User: How can a nanobody grip a helical surface where oily side chains sit among charged ones, which are costly to pull out of water? The target is an FMN-binding domain-containing protein from Cetobacterium.

Target: MKKILIFSFLISTLTFSSESIGVGKDDKYGYEIKLKLEKDSNGKIKNIEILEDNTKKSISRKALPKLIAEAKIKNSADIDSIAGATYTSDVFKKALKAALENTK

Starting nanobody: EVQLVESGGGLVQAGGSLRLSCAASGSDADLILSRWYRQAPGKQRELVASITFLGSTNYVDSVKGRFTISRDNAENTLYLQMNSLKPEDTAVYYCWDQRFGTGIEDYWGQGTQVTVSS

Computed backbone of the complex, before any changes:
Amino acid sequence: MKKILIFSFLISTLTFSSESIGVGKDDKYGYEIKLKLEKDSNGKIKNIEILEDNTKKSISRKALPKLIAEAKIKNSADIDSIAGATYTSDVFKKALKAALENTK
Amino acid sequence: EVQLVESGGGLVQAGGSLRLSCAASGSDADLILSRWYRQAPGKQRELVASITFLGSTNYVDSVKGRFTISRDNAENTLYLQMNSLKPEDTAVYYCWDQRFGTGIEDYWGQGTQVTVSS
């Protein structure tokens, strides 16, 4: 009699995500934001990490978290600017748009 | 750093209304990504509604059309208007705000009790 060994493998569900880099620049002051975008397996924005930011830090420190939260809720770069932070908002939106296009 | 304090809970009859408030204070009290959660006895804490600084909102289906999340940026205050209350809405309600500084930091209030009697 041959004994058949059946190995039961526990298959973990793997969540797949994608990452991309986006860079946004303004035309007037040379402000630049570089960010890393991570999307979940459903294509929704999971995380936005600011890699480089040469804008005014006193403004961007307050504006960037608000812009990140808005982008995540809307799942889009098409978001409103933060009052008093127009250049930061515009450069962030350009960077995010570029990152979103790189994941297509 | 931020401190969150809820108020406005209480006892109300089914069909009634309550308005919860969550006051933010501290050295940086801007509300960034804010939510109301609730926890009924013996259940896991669940999301109720979310709002961003710019006013974009999401709701769970069980409260849509009955609950309204809102904020006052000048007062750093989060609100939950609860209408057409049901006994199933009985829970401790918590406000929550997430920050995106050097890392992701979550802040919780201590909770306010809402009890809906039939």

Advisor: It must cover the nonpolar patches while leaving charges paired or wet. Every structure and outcome here is computed, not measured. Numbering runs sequentially along each chain, without an antibody scheme.

Initially, binder Asp28 and Asp30 form salt bridges among target Arg61, Lys62 and Lys66. Binder Thr52 and Ser56 hydrogen-bond to target Glu70, while binder Ile32, Leu33, Phe53, Leu54 and Phe100 supply nonpolar contact. Each design alters the reference, the best nanobody so far.

User: Is Gln98Glu+Phe100Tyr a poorer binder than the starting reference?

Advisor: No, it is predicted to be equivalent, so the reference stays. In CDR3, Tyr100 keeps target Pro65 and trades Ala69 for Ile68, while residue 98 still only grazes target Lys72. The salt bridges to target Lys62 disappear at no evident net cost.

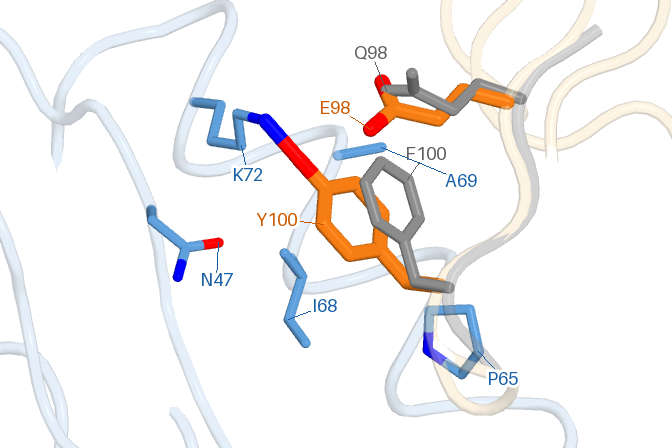
Gln98Glu+Phe100Tyr near target Pro65, Ile68, Ala69 and Lys72, with old side chains gray, new ones orange and target residues blue. Throughout, dashed lines are the polar contacts of just the one model drawn; the text follows the consensus of the predictions, so the two can differ.

User: Rank Asp28Glu+Ile32Trp against the reference.

Advisor: The reference is predicted to bind far more strongly; the variant has no reliable pose. In CDR1, Asp28 pairs with target Arg61 and Lys62, and Ile32 rests on target Pro65 and Lys66. Tryptophan may be too bulky, but neither replacement is isolated.

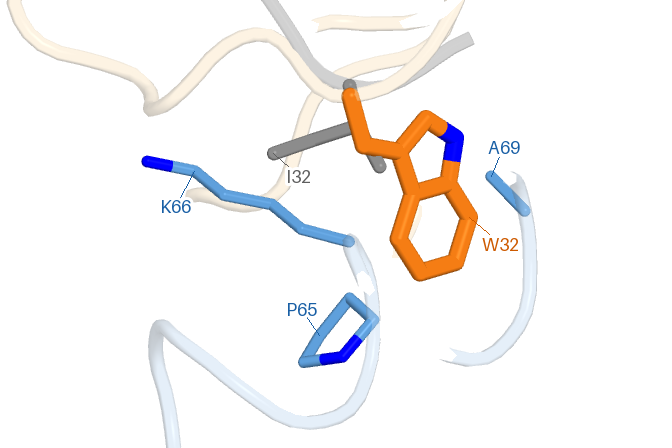
Ile32Trp beside target Pro65, Lys66 and Ala69.

User: What does Ile32Val+Ser56Arg do to the bound state?

Advisor: The modelled complex is greatly destabilised, with no dependable arrangement. Valine shortens the side chain against target Pro65, and arginine replaces CDR2's small hydroxyl partner for target Glu70. Either could be responsible.

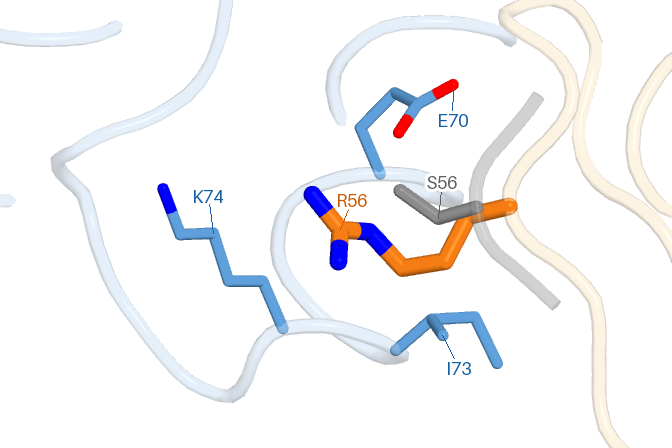
Ser56Arg near target Glu70, Ile73 and Lys74.

User: Does Asn58Asp+Phe100Pro weaken binding?

Advisor: No, predicted binding improves, and this becomes the reference. Pro100 keeps target Pro65 and Ala69 and adds Ile68, while CDR2 residue 58 still just brushes target Ile73. Binder Leu33 gains target Ala69, and binder Gln98 hydrogen-bonds to target Lys72, although salt bridges to target Lys62 and Lys66 go. Compact proline may seat the loop better, but the credit cannot be divided.

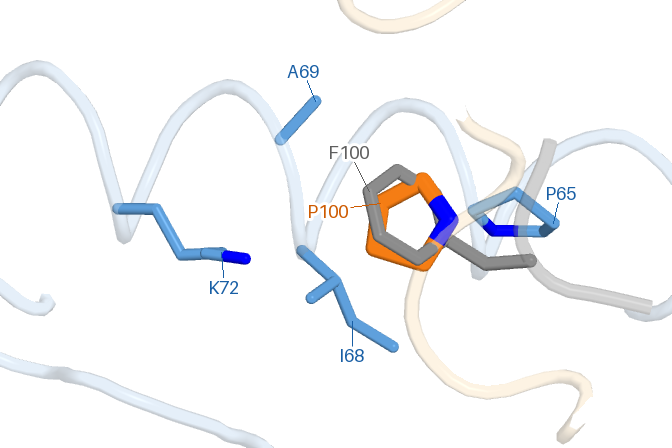
Phe100Pro beside target Pro65, Ile68, Ala69 and Lys72.

User: Which binds more strongly, Leu31Phe+Glu105Arg or the reference?

Advisor: The variant is predicted to, and both replacements carry forward. Neither position, in CDR1 and CDR3 respectively, touches the target steadily before or after, so contacts do not explain the gain.

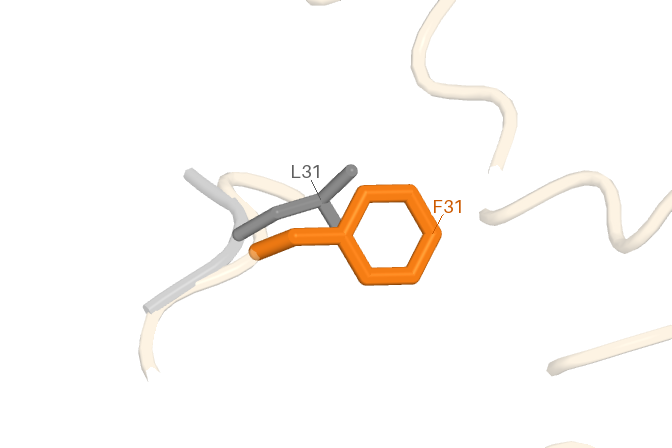
Leu31Phe, with no target residue close enough to draw.

User: How does Leu54Val+Gln98Asp affect the complex?

Advisor: It is heavily destabilised in the prediction, with no credible pose. CDR2's Leu54 lies against target Glu70 and Ile82, and Gln98 hydrogen-bonds to target Lys72. Both replacements are shorter and may fall short of those partners.

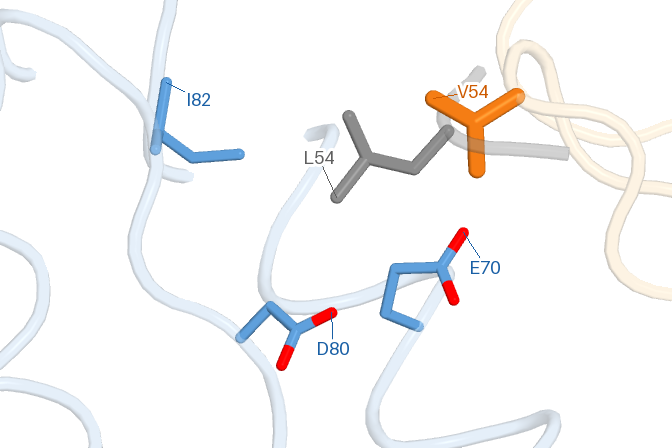
Leu54Val near target Glu70, Asp80 and Ile82.

User: Is Leu33Ile a poorer binder?

Advisor: Yes, far poorer by prediction, and its placement is uncertain. CDR1's Leu33 nestles against target Ala69, Lys72 and Ile73. Isoleucine is equally oily but branches nearer the backbone, which suggests that shape matters here.

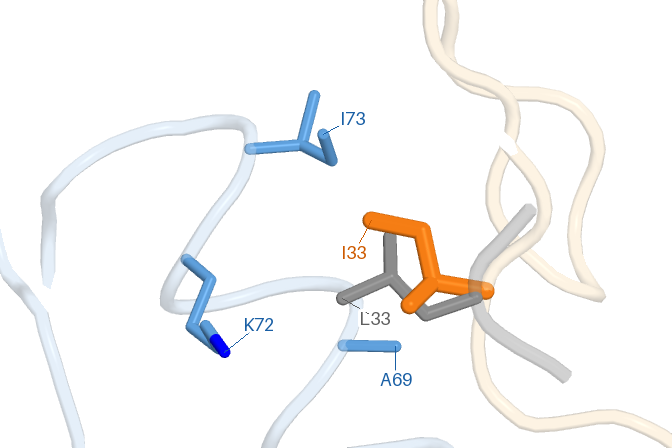
Leu33Ile laid onto the earlier pose, beside target Ala69, Lys72 and Ile73.

User: How does Leu54Val alone rank?

Advisor: Far below the reference in predicted binding, without a trustworthy pose. This replacement therefore suffices for the loss seen alongside Gln98Asp. Valine probably cannot span target Glu70 and Ile82 as leucine does.

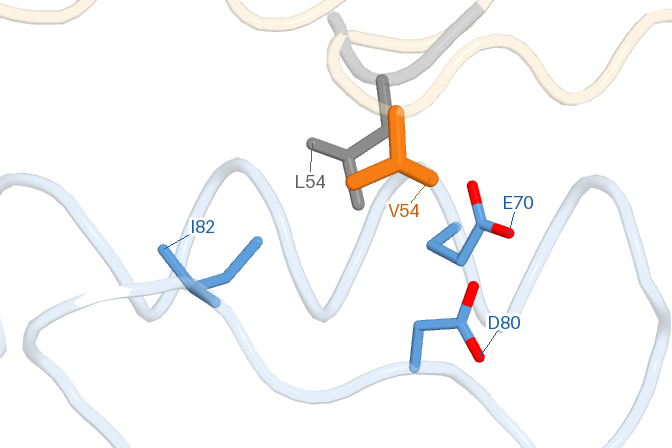
Leu54Val beside target Glu70, Asp80 and Ile82.

User: What is the impact of Leu33Lys+Leu54Trp?

Advisor: The computed bound state is severely destabilised, and no convincing pose emerges. Lysine brings charge toward target Ala69, Lys72 and Ile73, while tryptophan may crowd target Glu70 and Ile82. Their separate effects are unknown.

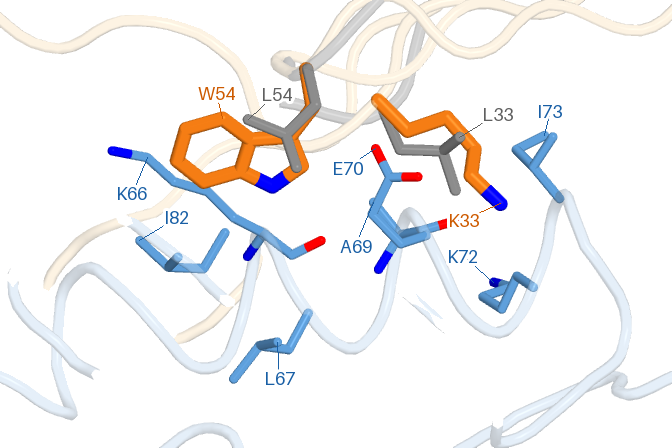
Leu33Lys+Leu54Trp laid onto the earlier pose, near target Ala69, Glu70, Lys72, Ile73 and Ile82.

User: Does Asp106Glu bind less well?

Advisor: No, it is predicted to bind better and becomes the reference. This CDR3 position has no steady target contact in either form. However, binder Gly101 gains a backbone hydrogen bond to target Arg61, while binder Thr52 stops leaning on target Glu70. The longer acid may act indirectly through loop shape.

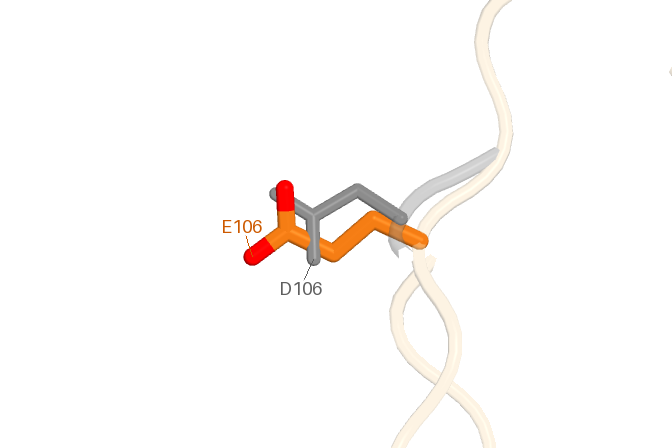
Asp106Glu, with the old binder laid onto the new pose and no target residue close enough to draw.

User: Where does Phe31Leu+Asp58Asn stand against the reference?

Advisor: The reference is expected to bind much more strongly. With these starting residues restored, the pose shifts. Residue 31 loses its faint touch on target Lys66, and residue 58 swaps nonpolar contact with target Ile73 for a hydrogen bond to its backbone.

Binder Leu33 and Pro100 gain contacts, but binder Asp30, Phe53 and Leu54 lose target Lys66, Ile82 and Asp80, respectively. Those losses may dominate, though neither reversal is isolated.

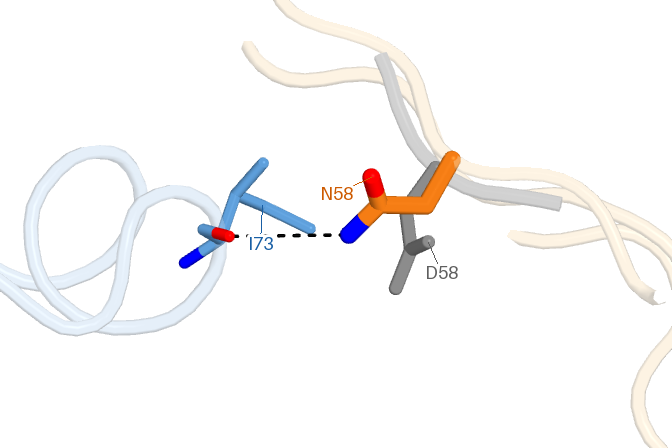
Asp58Asn beside target Ile73.

User: How does Asp58Gly+Thr102Ile change the bound state?

Advisor: Its predicted stability is about the same, so the reference stays. Glycine only skims target Ile73, CDR3 residue 102 remains marginal to target Arg61, and binder Gly101 loses its hydrogen bond. Apparently neither that bond nor Asp58's side chain is indispensable.

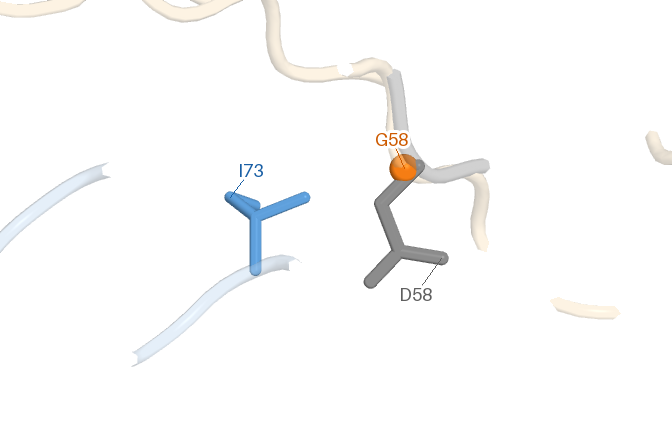
Asp58Gly beside target Ile73.

User: Is Ser56Tyr a weaker binder?

Advisor: Yes, it is predicted to be weaker. Tyrosine gives up serine's hydrogen bond to target Glu70, lies against target Glu70, Lys74 and Ile79, and hydrogen-bonds to target Asp80. Binder Asp30, Thr52 and Phe53 also gain contacts, while binder Gly101 releases target Arg61. The added contact does not pay, perhaps because a small hydroxyl serves Glu70 better.

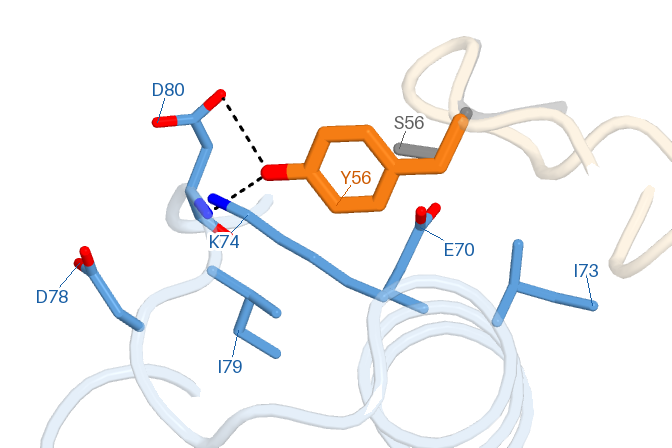
Ser56Tyr among target Glu70, Lys74, Ile79 and Asp80.

User: Which is stronger, Phe31Lys+Thr57Tyr or the reference?

Advisor: The reference, by a wide predicted margin; the variant finds no reliable placement. Phe31 only grazes target Lys66, as CDR2's Thr57 does target Ile73, so these contacts explain little.

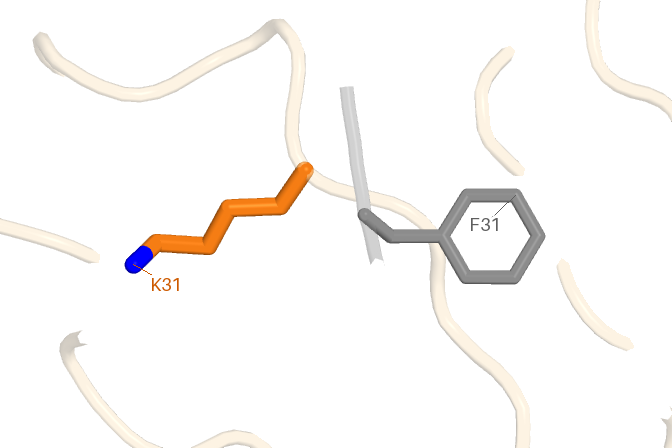
Phe31Lys laid onto the earlier pose, with no target residue close enough to draw.

User: What effect does Ser56Lys+Thr102Arg have?

Advisor: The modelled complex is sharply destabilised, leaving no dependable pose. Lysine could in principle pair with serine's partner, target Glu70, but target Lys74 is nearby, and residue 102 borders target Arg61. Like-charge repulsion is plausible at either position.

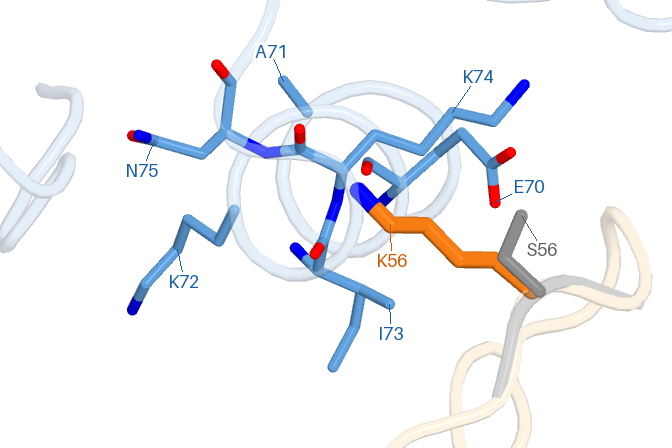
Ser56Lys laid onto the earlier pose, near target Glu70, Ile73 and Lys74.

User: Is Phe31Asp a poorer binder?

Advisor: Yes, much poorer in the prediction, with its pose unresolved. Phe31's slight contact with target Lys66 hardly explains this. Since leucine and phenylalanine both permit a pose, a nonpolar residue here may support CDR1's shape.

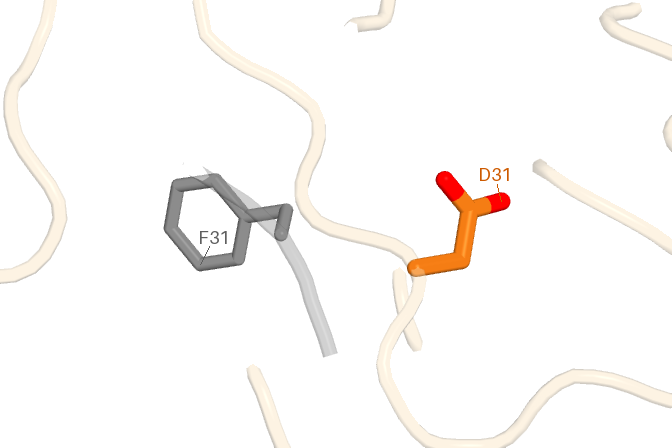
Phe31Asp laid onto the earlier pose, with no target residue close enough to draw.

User: Which design is best overall?

Advisor: The one carrying Leu31Phe+Asn58Asp+Phe100Pro+Glu105Arg+Asp106Glu. It is predicted to bind far better than the start, with a confidently modelled interface.

Final nanobody: EVQLVESGGGLVQAGGSLRLSCAASGSDADFILSRWYRQAPGKQRELVASITFLGSTDYVDSVKGRFTISRDNAENTLYLQMNSLKPEDTAVYYCWDQRPGTGIREYWGQGTQVTVSS

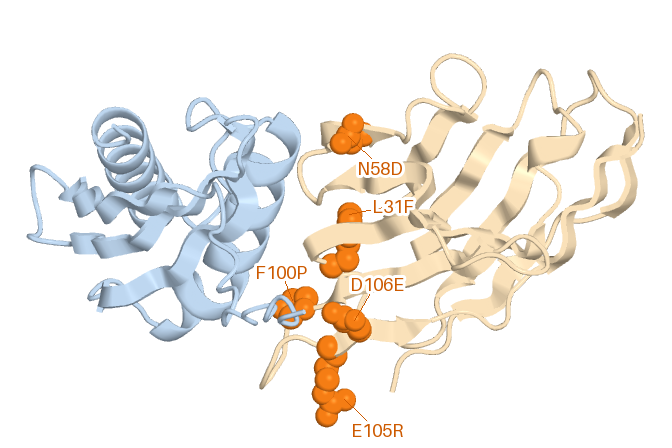
The whole final complex, target pale blue and binder pale orange, with side chains that differ from the start as orange spheres.

User: What does this target want from a binder?

Advisor: The predictions favor close-fitting nonpolar side chains: binder Ile32 on target Pro65 and Lys66, Phe53 on target Lys66 and Ile82, and Leu54 on target Glu70, Asp80 and Ile82. They favor small hydroxyls at binder 52 and 56 for target Glu70, with binder Asp30 pairing with target Lys66.

In CDR3, the final model places Pro100 against target Lys62, Ile104 against target Pro65, and Gly101's backbone at target Arg61. Binder Phe31, Leu33 and Glu106 are also favored, despite little direct contact in that model.

The predictions argue against isoleucine at binder 33, valine at 54, aspartate at 31 and tyrosine at 56. Long basic residues at 56 and tryptophan at 32 or 54 also look unfavorable, though they appear only in combination with other replacements.